# Mutating a nanobody against a phage virion structural protein

The target is a virion structural protein, or possibly one domain of it, from an unclassified member of the Caudoviricetes, the tailed phages.

Target sequence: MFASIKEWFRNHVRTIRIAKLEEKHRKDVKAFLDKIDKWGLTVRKGRVVGNAKDISISNDARVELEVEYKTIVWEHQQALKAL

The binder is a nanobody (VHH), numbered sequentially along its chain rather than by an antibody scheme.

Starting sequence: QVQLQESGGGLVQAGGSLRLSCAASGGTSSINFMAWFRQAPGKAREFAAGIGRNGSPLDYEDSVKGRFTISRDNAKNTMYLQMNSLKPEDTAVYYCAALRRSSGSDGYTSDFKSYWGKGTQVTVSS

Backbone model:
Amino acid sequence: MFASIKEWFRNHVRTIRIAKLEEKHRKDVKAFLDKIDKWGLTVRKGRVVGNAKDISISNDARVELEVEYKTIVWEHQQALKAL
Amino acid sequence: QVQLQESGGGLVQAGGSLRLSCAASGGTSSINFMAWFRQAPGKAREFAAGIGRNGSPLDYEDSVKGRFTISRDNAKNTMYLQMNSLKPEDTAVYYCAALRRSSGSDGYTSDFKSYWGKGTQVTVSS
């Protein structure tokens, strides 16, 4: 019971931290998606693709944008693991 | 200023194994993530595996899961890709990438800079 009180506080703090991390992640993803939407692009299944069939993107530009997207995802994953 | 050098590529029979290395130099304490990408003949460069600063694997492309293992030795500033059960479809130039957070990041746009090696050829014969 005494160990459970300390554990209860730790779990409560962890829950709050997870909620804050999830909110930050949603904002970061939204900011990225809004940025590339100006160029007619979106993300589908981790890939940067055109919103319409006639939108093309160079391989180099696609790779750089996908790297940016993956760093957003990986920062979130690492922050969750550190809780 | 980060410099990356791949090694360990070569010719291997299907079912064989190779271990790729990527040695990093220049500003290596600021590298947040490292990754392997690969480019098969006539195809776009595609993500293969990624690893975090703490040495935890973060992500694998579906076609390499269970066969490839990414790892990192921070004392040597070197990332590895252990490739087992190789298939002819794994034939590609393998690129090392390092991702570094820029000073003064606000977190709303990607402030990571990417650095790339020159690549190492892996050829898997059937």
């Amino acid at each position: 019971m005494f160990a459970s009180i300390k554990e209860w506080f730790r779990n409560h703090v962890r829950t709050i931290r997870i909620a804050k991390l999830e909110e930050k992640h949603r904002k970061d993803v939204k900011a990225f998606l809004d940025k590339i939407d100006k160029w007619g692009l979106t993300v589908r299944k981790g890939r940067v693709v055109g919103n319409a069939k006639d939108i093309s993107i160079s391989n180099d530009a696609r790779v750089e944008l996908e790297v940016e997207y993956k760093t957003i995802v990986w920062e979130h994953q690492q922050a969750l693991k550190a809780l | 200023q980060v410099q990356l050098q791949e090694s360990g590529g070569g010719l291997v029979q299907a079912g064989g194994s190779l271990r790729l290395s990527c040695a990093a130099s220049g500003g290596t304490s600021s590298i947040n993530f490292m990754a392997w990408f690969r480019q098969a003949p006539g195809k776009a460069r595609e993500f293969a595996a990624g690893i975090g600063r703490n040495g935890s694997p973060l992500d694998y492309e579906d076609s390499v899961k269970g066969r490839f293992t990414i790892s990192r030795d921070n004392a040597k500033n070197t990332m590895y890709l252990q490739m087992n059960s190789l298939k002819p479809e794994d034939t590609a130039v393998y690129y090392c990438a390092a991702l570094r957070r820029s000073s003064g990041s606000d977190g709303y746009t990607s402030d990571f800079k990417s650095y790339w090696g020159k690549g190492t050829q892996v050829t898997v014969s059937s």

The site is helical. On the target, Val63, Val67, Thr71 and Trp74 offer surface for packing, among charged and polar residues such as Glu64, Glu75 and Gln78. The starting nanobody meets it with all three CDRs and several framework residues. Every structure and outcome described here is a computational prediction, and none comes from an experiment.

Each design is compared with its parent, the best design up to that point, which is initially the starting nanobody.

## I31F + L99F + S103R

The combination I31F + L99F + S103R is computed to be strongly favorable. In CDR3, Phe99 keeps the leucine's packing against the target's Val67 and Trp74 and also reaches Thr71. Ser103 had no stable contact, whereas Arg103 forms salt bridges with the target's Asp28 and Glu75, despite lying near the like-charged Lys24. Position 31 in CDR1 makes no lasting contact before or after.

Elsewhere, the binder's Arg101 gains packing on Thr71 and Ile72, its Tyr108 hydrogen-bonds to Lys27, and its Phe33 loses Gln78. Broader packing and charge pairing plausibly explain the gain, though their shares cannot be separated. This design becomes the parent.

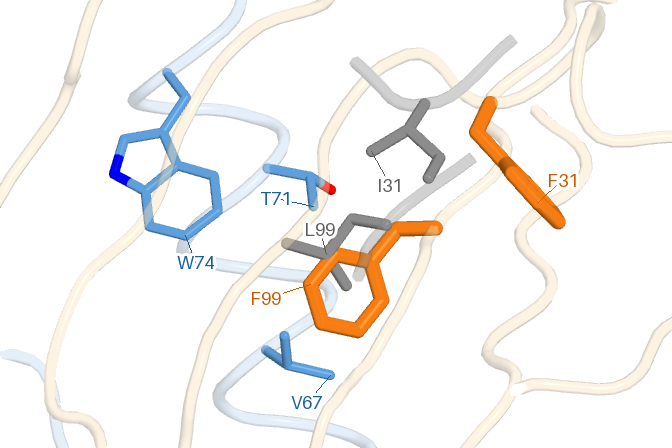
L99F and I31F with target Val67, Thr71 and Trp74; old side chains are gray, new ones orange and target residues blue. The close-ups each come from a single predicted structure, whose polar contacts are dashed; the text counts only contacts that most of the models share.

## G52T + L58F + R101Y

G52T + L58F + R101Y is computed to be unfavorable. In CDR2, Thr52 packs on the target's Gln78, which glycine only grazed, but Phe58 gives up the leucine's packing on Trp74 and Gln78. Tyr101 trades the salt bridge to Glu75 for a hydrogen bond and loses Ile72, while the binder's Arg103 shifts and loses its salt bridge to Asp28. Weaker charge pairing may outweigh the new contacts, and the parent stands.

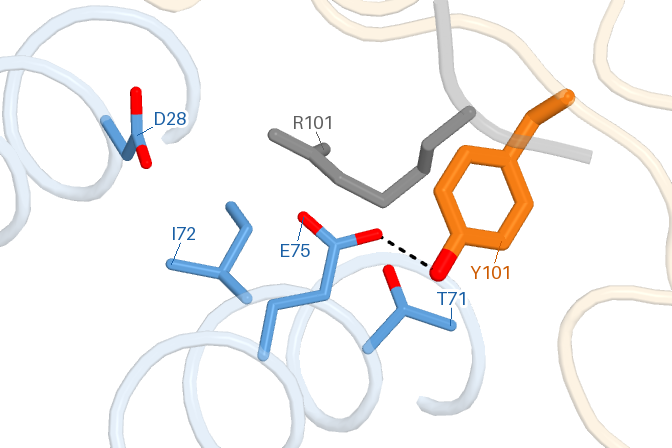
R101Y with target Asp28, Thr71, Ile72 and Glu75.

## F33I + F99Y + R101M

For F33I + F99Y + R101M, the computed effect is strongly unfavorable, and no reliable complex is predicted. In the parent, all three binder residues pack on the target's Thr71, and both phenylalanines meet Trp74. Isoleucine removes a ring, tyrosine adds a hydroxyl near Val67, and methionine cannot form a salt bridge with Glu75. Any of these could be responsible.

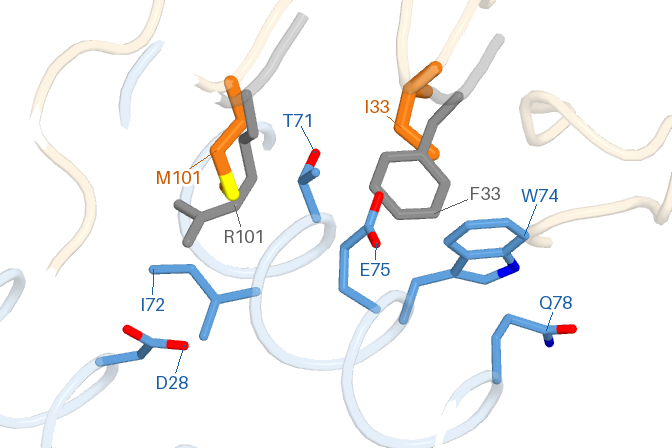
R101M and F33I with target Thr71, Ile72, Trp74 and Glu75.

## N54D + L58A + R101T

N54D + L58A + R101T is also computed to be strongly unfavorable, leaving the binding mode uncertain. The binder's Asn54 only brushed Gln78, but Leu58 packed on Trp74 and Gln78. Threonine at 101 has neither arginine's reach nor its charge, and Asp54 makes the binder more negative still, which may suit the site's glutamates poorly.

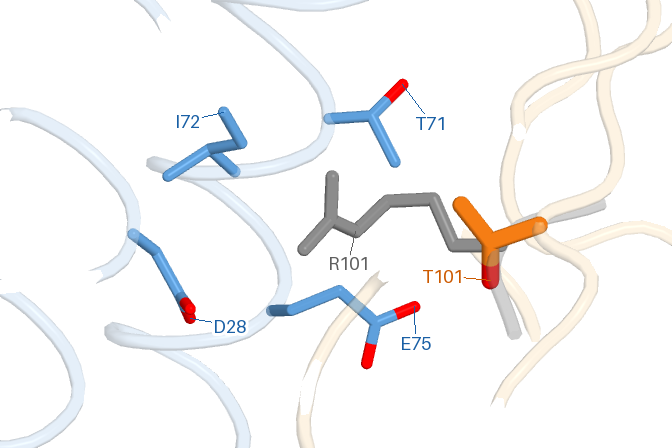
R101T with target Asp28, Thr71, Ile72 and Glu75.

## M34F + L58I + Y108S

M34F + L58I + Y108S is computed to be favorable. The mutated residues do little to explain this: Phe34 just grazes the target's Trp74, Ile58 loses the leucine's packing, and Ser108 loses the tyrosine's contacts with Lys27.

The gain may be indirect. The binder's Ser56 now makes a backbone hydrogen bond with Gln78 and both hydrogen-bonds to and packs on Lys81, suggesting that CDR2 settles differently. All three mutations are carried forward in the new parent.

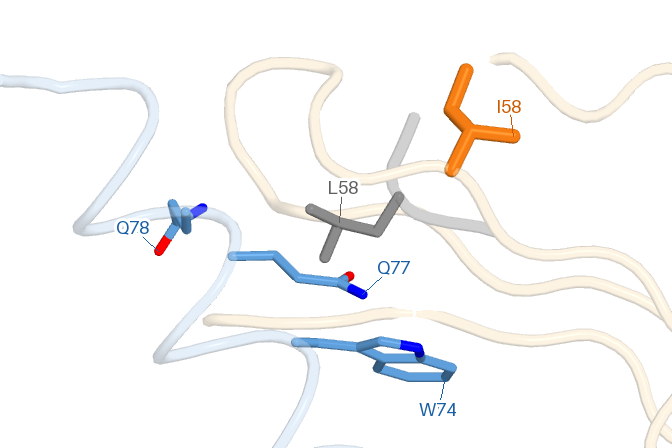
L58I with target Trp74, Gln77 and Gln78.

## F33W + G50A + N54I

The effect of F33W + G50A + N54I is computed to be unfavorable. Trp33 keeps the phenylalanine's packing on the target's Thr71, Trp74, Glu75 and Gln78. Ala50 adds packing on Trp74, and position 54 remains marginal. The binder's Ser56, however, loses Lys81, so the added bulk may nudge CDR2 out of place.

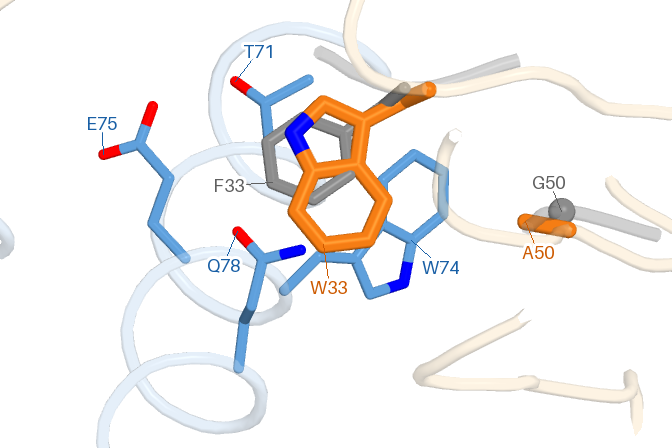
F33W and G50A with target Thr71, Trp74, Glu75 and Gln78.

## R53W + R101Y + S114V

R53W + R101Y + S114V is computed to be strongly unfavorable, with no dependable placement of the binder. Arg53 had little contact to lose, but Arg101 paired with the target's Glu75, and Ser114 hydrogen-bonded to Glu64 through a hydroxyl that valine lacks. An earlier design with Tyr101 still formed a complex, so that mutation may not be the whole cause.

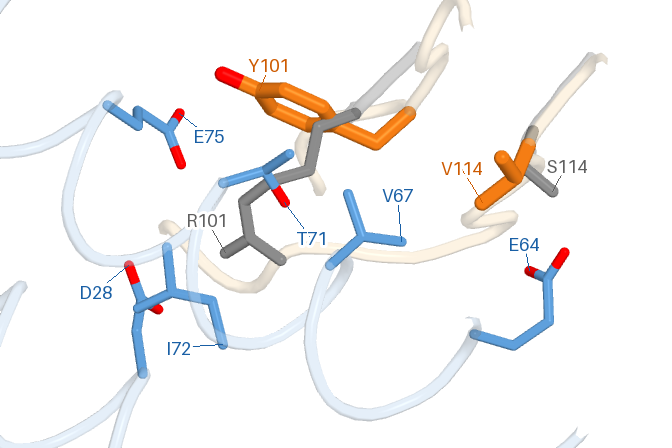
R101Y and S114V, overlaid on the parent's pose, with target Glu64, Thr71, Ile72 and Glu75.

## G52N + F112W + S114M

With G52N + F112W + S114M, the outcome is computed to be strongly unfavorable, and the interface cannot be modelled with confidence. In the parent's CDR3, Phe112 packs on the target's Val67, Glu68 and Thr71, where tryptophan may fit poorly. Methionine cannot replace serine's hydrogen bond to Glu64, and Asn52 adds a side chain near Gln78.

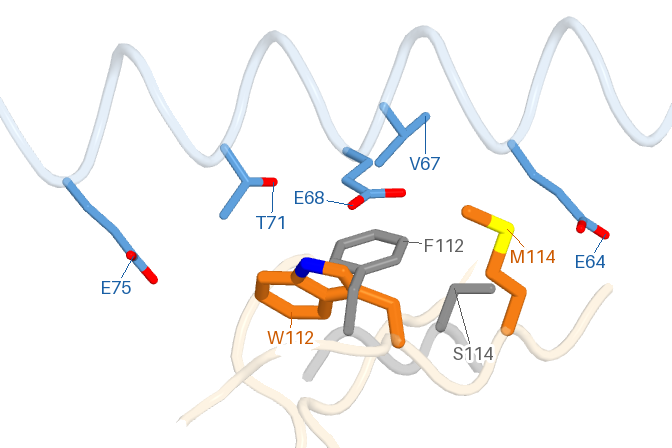
F112W and S114M with target Glu64, Val67, Glu68 and Thr71.

## R53L + P57M + R103E

R53L + P57M + R103E is computed to be unfavorable. Leu53 gains a backbone hydrogen bond with the target's Gln78, but Met57 keeps only Trp74 from the proline's packing on Trp74, Gln77 and Gln78. The binder's Ser56 exchanges its earlier contacts for a backbone hydrogen bond with Lys81. Glu103 still packs on Lys24 and removes the like-charge pairing there, yet forfeits the Asp28 salt bridge. That loss and a looser CDR2 are both plausible costs.

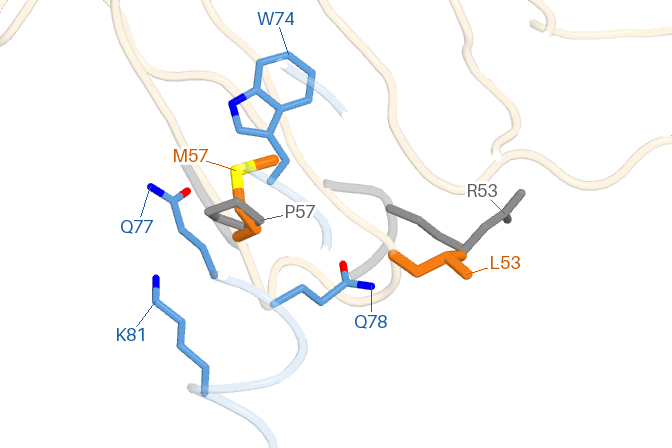
P57M and R53L with target Trp74, Gln77, Gln78 and Lys81.

## F33A + P57G + S114V

F33A + P57G + S114V is computed to be strongly unfavorable and yields no credible complex. Alanine and glycine remove two rings that packed on the target's Trp74 and Gln78, and glycine probably makes CDR2 more flexible. Valine again removes the hydroxyl that bonded to Glu64.

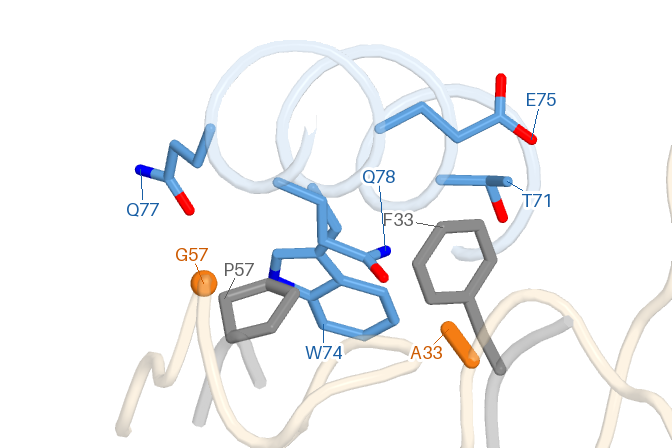
F33A and P57G with target Thr71, Trp74, Gln77 and Gln78.

## N54S + R101S + S114E

The computed outcome of N54S + R101S + S114E is strongly unfavorable, with the binder's position unresolved. Residue 54 is peripheral, so the CDR3 mutations are likelier causes. Ser101 gives up the salt bridge with the target's Glu75, and Glu114 would put a negative charge beside Glu64, where serine offered a hydrogen bond.

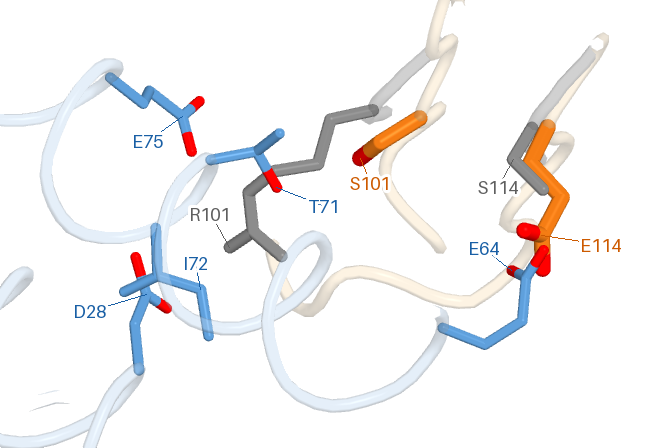
R101S and S114E, overlaid on the parent's pose, with target Glu64, Thr71, Ile72 and Glu75.

## F33P + F34T + R53V

F33P + F34T + R53V is computed to be strongly unfavorable, and no trustworthy pose emerges. The binder's Phe34 and Arg53 only skimmed the target, whereas Phe33 packed broadly from Thr71 to Gln78. Proline removes that aromatic face and constrains the backbone, and together with Thr34 it may reshape CDR1.

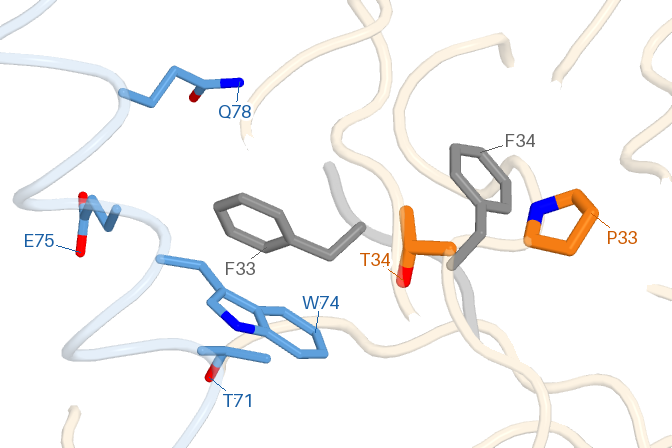
F33P and F34T, overlaid on the parent's pose, with target Thr71, Trp74, Glu75 and Gln78.

## F33Y + S56E + R101F

F33Y + S56E + R101F is computed to be unfavorable, although a complex is still predicted. Tyr33 keeps the target's Thr71, Trp74 and Glu75 but loses Gln78. Glu56 forms no salt bridge with Lys81 and loses serine's hydrogen bonds. Phe101 retains only Thr71, leaving the binder's Arg103 to pair with Glu75. Its Pro57 and Phe99 also lose some packing, so the cost appears spread across the interface.

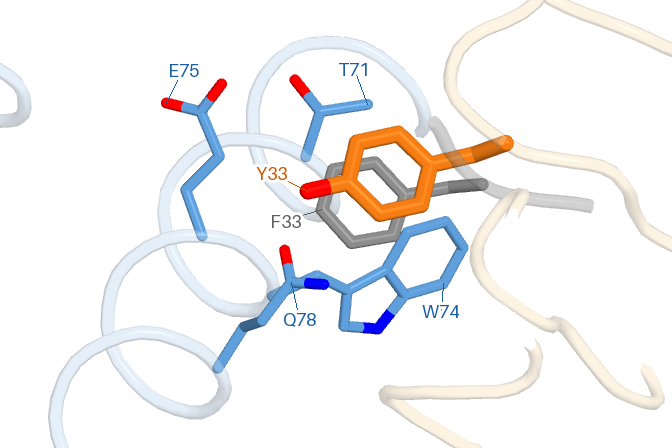
F33Y with target Thr71, Trp74, Glu75 and Gln78.

## G52D + R101E + F112H

For G52D + R101E + F112H, the result is computed to be strongly unfavorable, without a reliable binding mode. Glu101 would face the target's Glu75 with a like charge, and Asp52 adds another acid near Gln78. Histidine offers Val67 and Thr71 a smaller, more polar ring than Phe112 did.

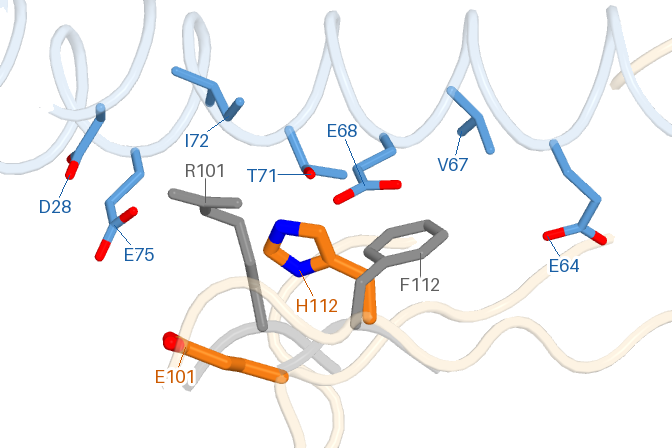
F112H and R101E, overlaid on the parent's pose, with target Val67, Glu68, Thr71 and Glu75.

## F33T + F99Y + R101F

F33T + F99Y + R101F is computed to be strongly unfavorable, and its interface is undefined. All three mutations alter packing on the target's Thr71. Phe101 was compatible with a complex alongside Tyr33 and Phe99, which points toward the lost ring at 33 or the added hydroxyl at 99, without distinguishing them.

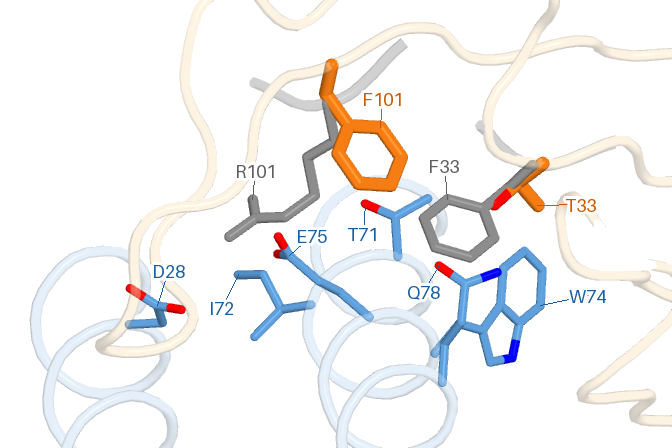
F33T and R101F, overlaid on the parent's pose, with target Thr71, Ile72, Trp74 and Glu75.

## N54Y + R101M + F112E

The combination N54Y + R101M + F112E is computed to be strongly unfavorable and cannot be placed confidently. Tyr54 enlarges a peripheral residue, while Met101 removes the charge that paired with the target's Glu75. Glu112 would replace a nonpolar ring with an acid beside Glu68, probably harming both packing and electrostatics.

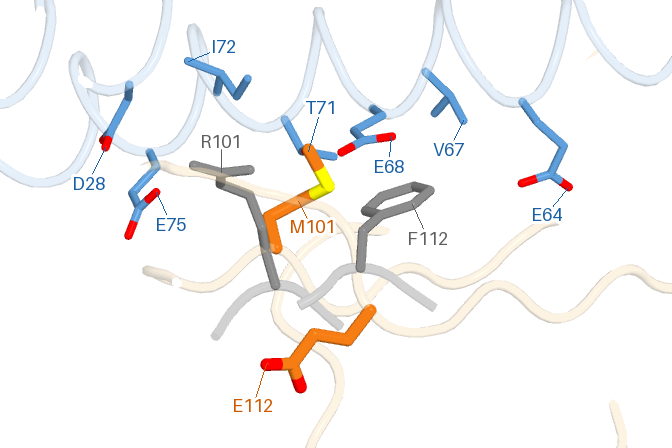
R101M and F112E, overlaid on the parent's pose, with target Val67, Glu68, Thr71 and Glu75.

## F33L + R101Q + F112L

Chemically milder, F33L + R101Q + F112L is computed to be strongly unfavorable too, with no convincing complex. The leucines are hydrophobic but lack the flat faces that packed around the target's Thr71, and glutamine is polar but cannot form a salt bridge with Glu75. Shape and charge seem to matter beyond general polarity.

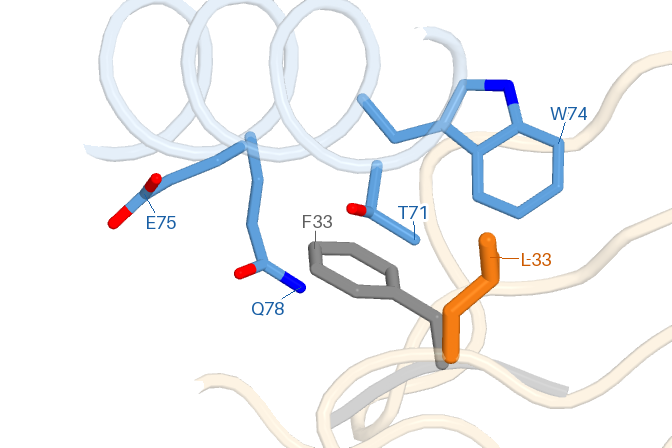
F33L, overlaid on the parent's pose, with target Thr71, Trp74, Glu75 and Gln78.

## S56G + D59E + R101Y

S56G + D59E + R101Y is computed to be strongly unfavorable, leaving the pose in doubt. Glycine removes the side chain that met the target's Lys81. The binder's Asp59 packed on and hydrogen-bonded to Trp74, a geometry that the longer glutamate may not reproduce. Tyr101 again gives up the Glu75 salt bridge.

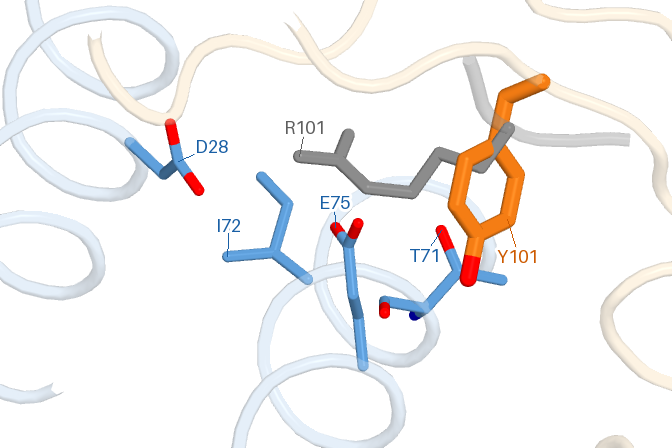
R101Y, overlaid on the parent's pose, with target Asp28, Thr71, Ile72 and Glu75.

## A35K + F112K + S114Y

The effect of A35K + F112K + S114Y is computed to be strongly unfavorable, and no secure interface is predicted. Lys35 puts a long, charged chain where alanine only grazed the target's Trp74. Lys112 might pair with Glu68 but sacrifices the ring against Val67 and Thr71. Tyrosine keeps a hydroxyl at 114, though probably too far out to bond with Glu64.

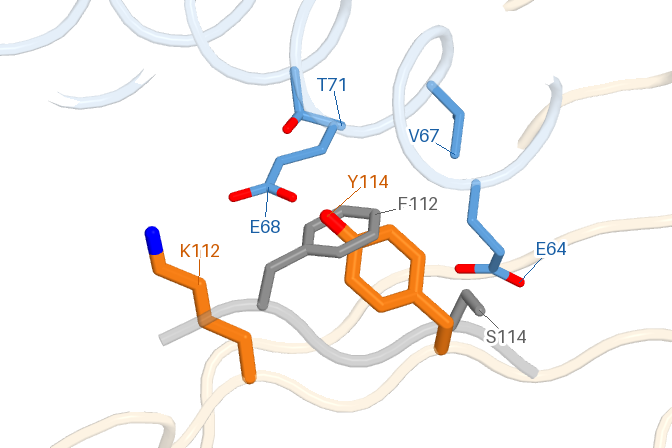
S114Y and F112K with target Glu64, Val67, Glu68 and Thr71.

## The best design and the target's preferences

The best design carries I31F + M34F + L58I + L99F + S103R + Y108S. Relative to the starting nanobody it is computed to be strongly favorable, and its interface is predicted with confidence.

Final sequence: QVQLQESGGGLVQAGGSLRLSCAASGGTSSFNFFAWFRQAPGKAREFAAGIGRNGSPIDYEDSVKGRFTISRDNAKNTMYLQMNSLKPEDTAVYYCAAFRRSRGSDGSTSDFKSYWGKGTQVTVSS

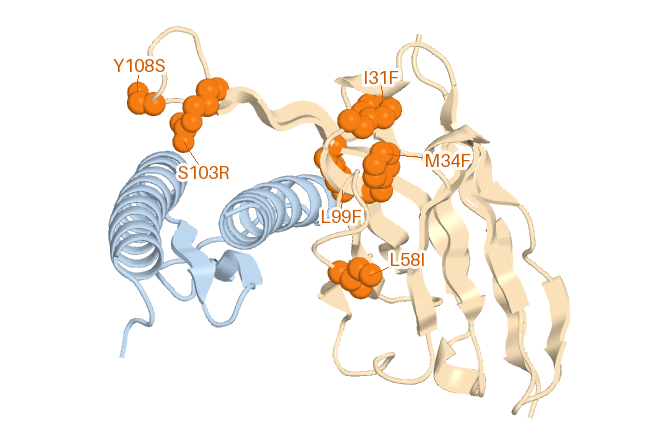
The final complex, with the target in pale blue, the binder in pale orange and side chains that differ from the start as orange spheres.

Because mutations always come in groups, the preferences of single positions are inferences. The predictions favor phenylalanines at binder positions 33, 99 and 112, covering the target's Val67, Thr71 and Trp74. Designs with another aromatic residue at 33 keep a complex but fall short of the parent, and those with a nonaromatic residue lose it. The unmutated framework extends this surface, with Phe37 and Trp116 on Val63 and Phe47 on Lys70 and Trp74.

Around this core, the predictions favor arginine at 101 for the target's Glu75, arginine at 103 for Asp28, and a small hydrogen-bond donor, serine, at 114 for Glu64. Every design that replaces Phe112, Ser114 or Arg101 fares worse than its parent. In CDR2, Ser56, Pro57 and Asp59 suit the stretch from Trp74 to Lys81, while direct contact from positions 58 and 108 appears dispensable.

The predictions argue against acids facing the target's Glu64, Glu68 or Glu75, against shrinking the central rings or making them larger or more polar, and against CDR2 changes that draw Ser56 away from Gln78 and Lys81.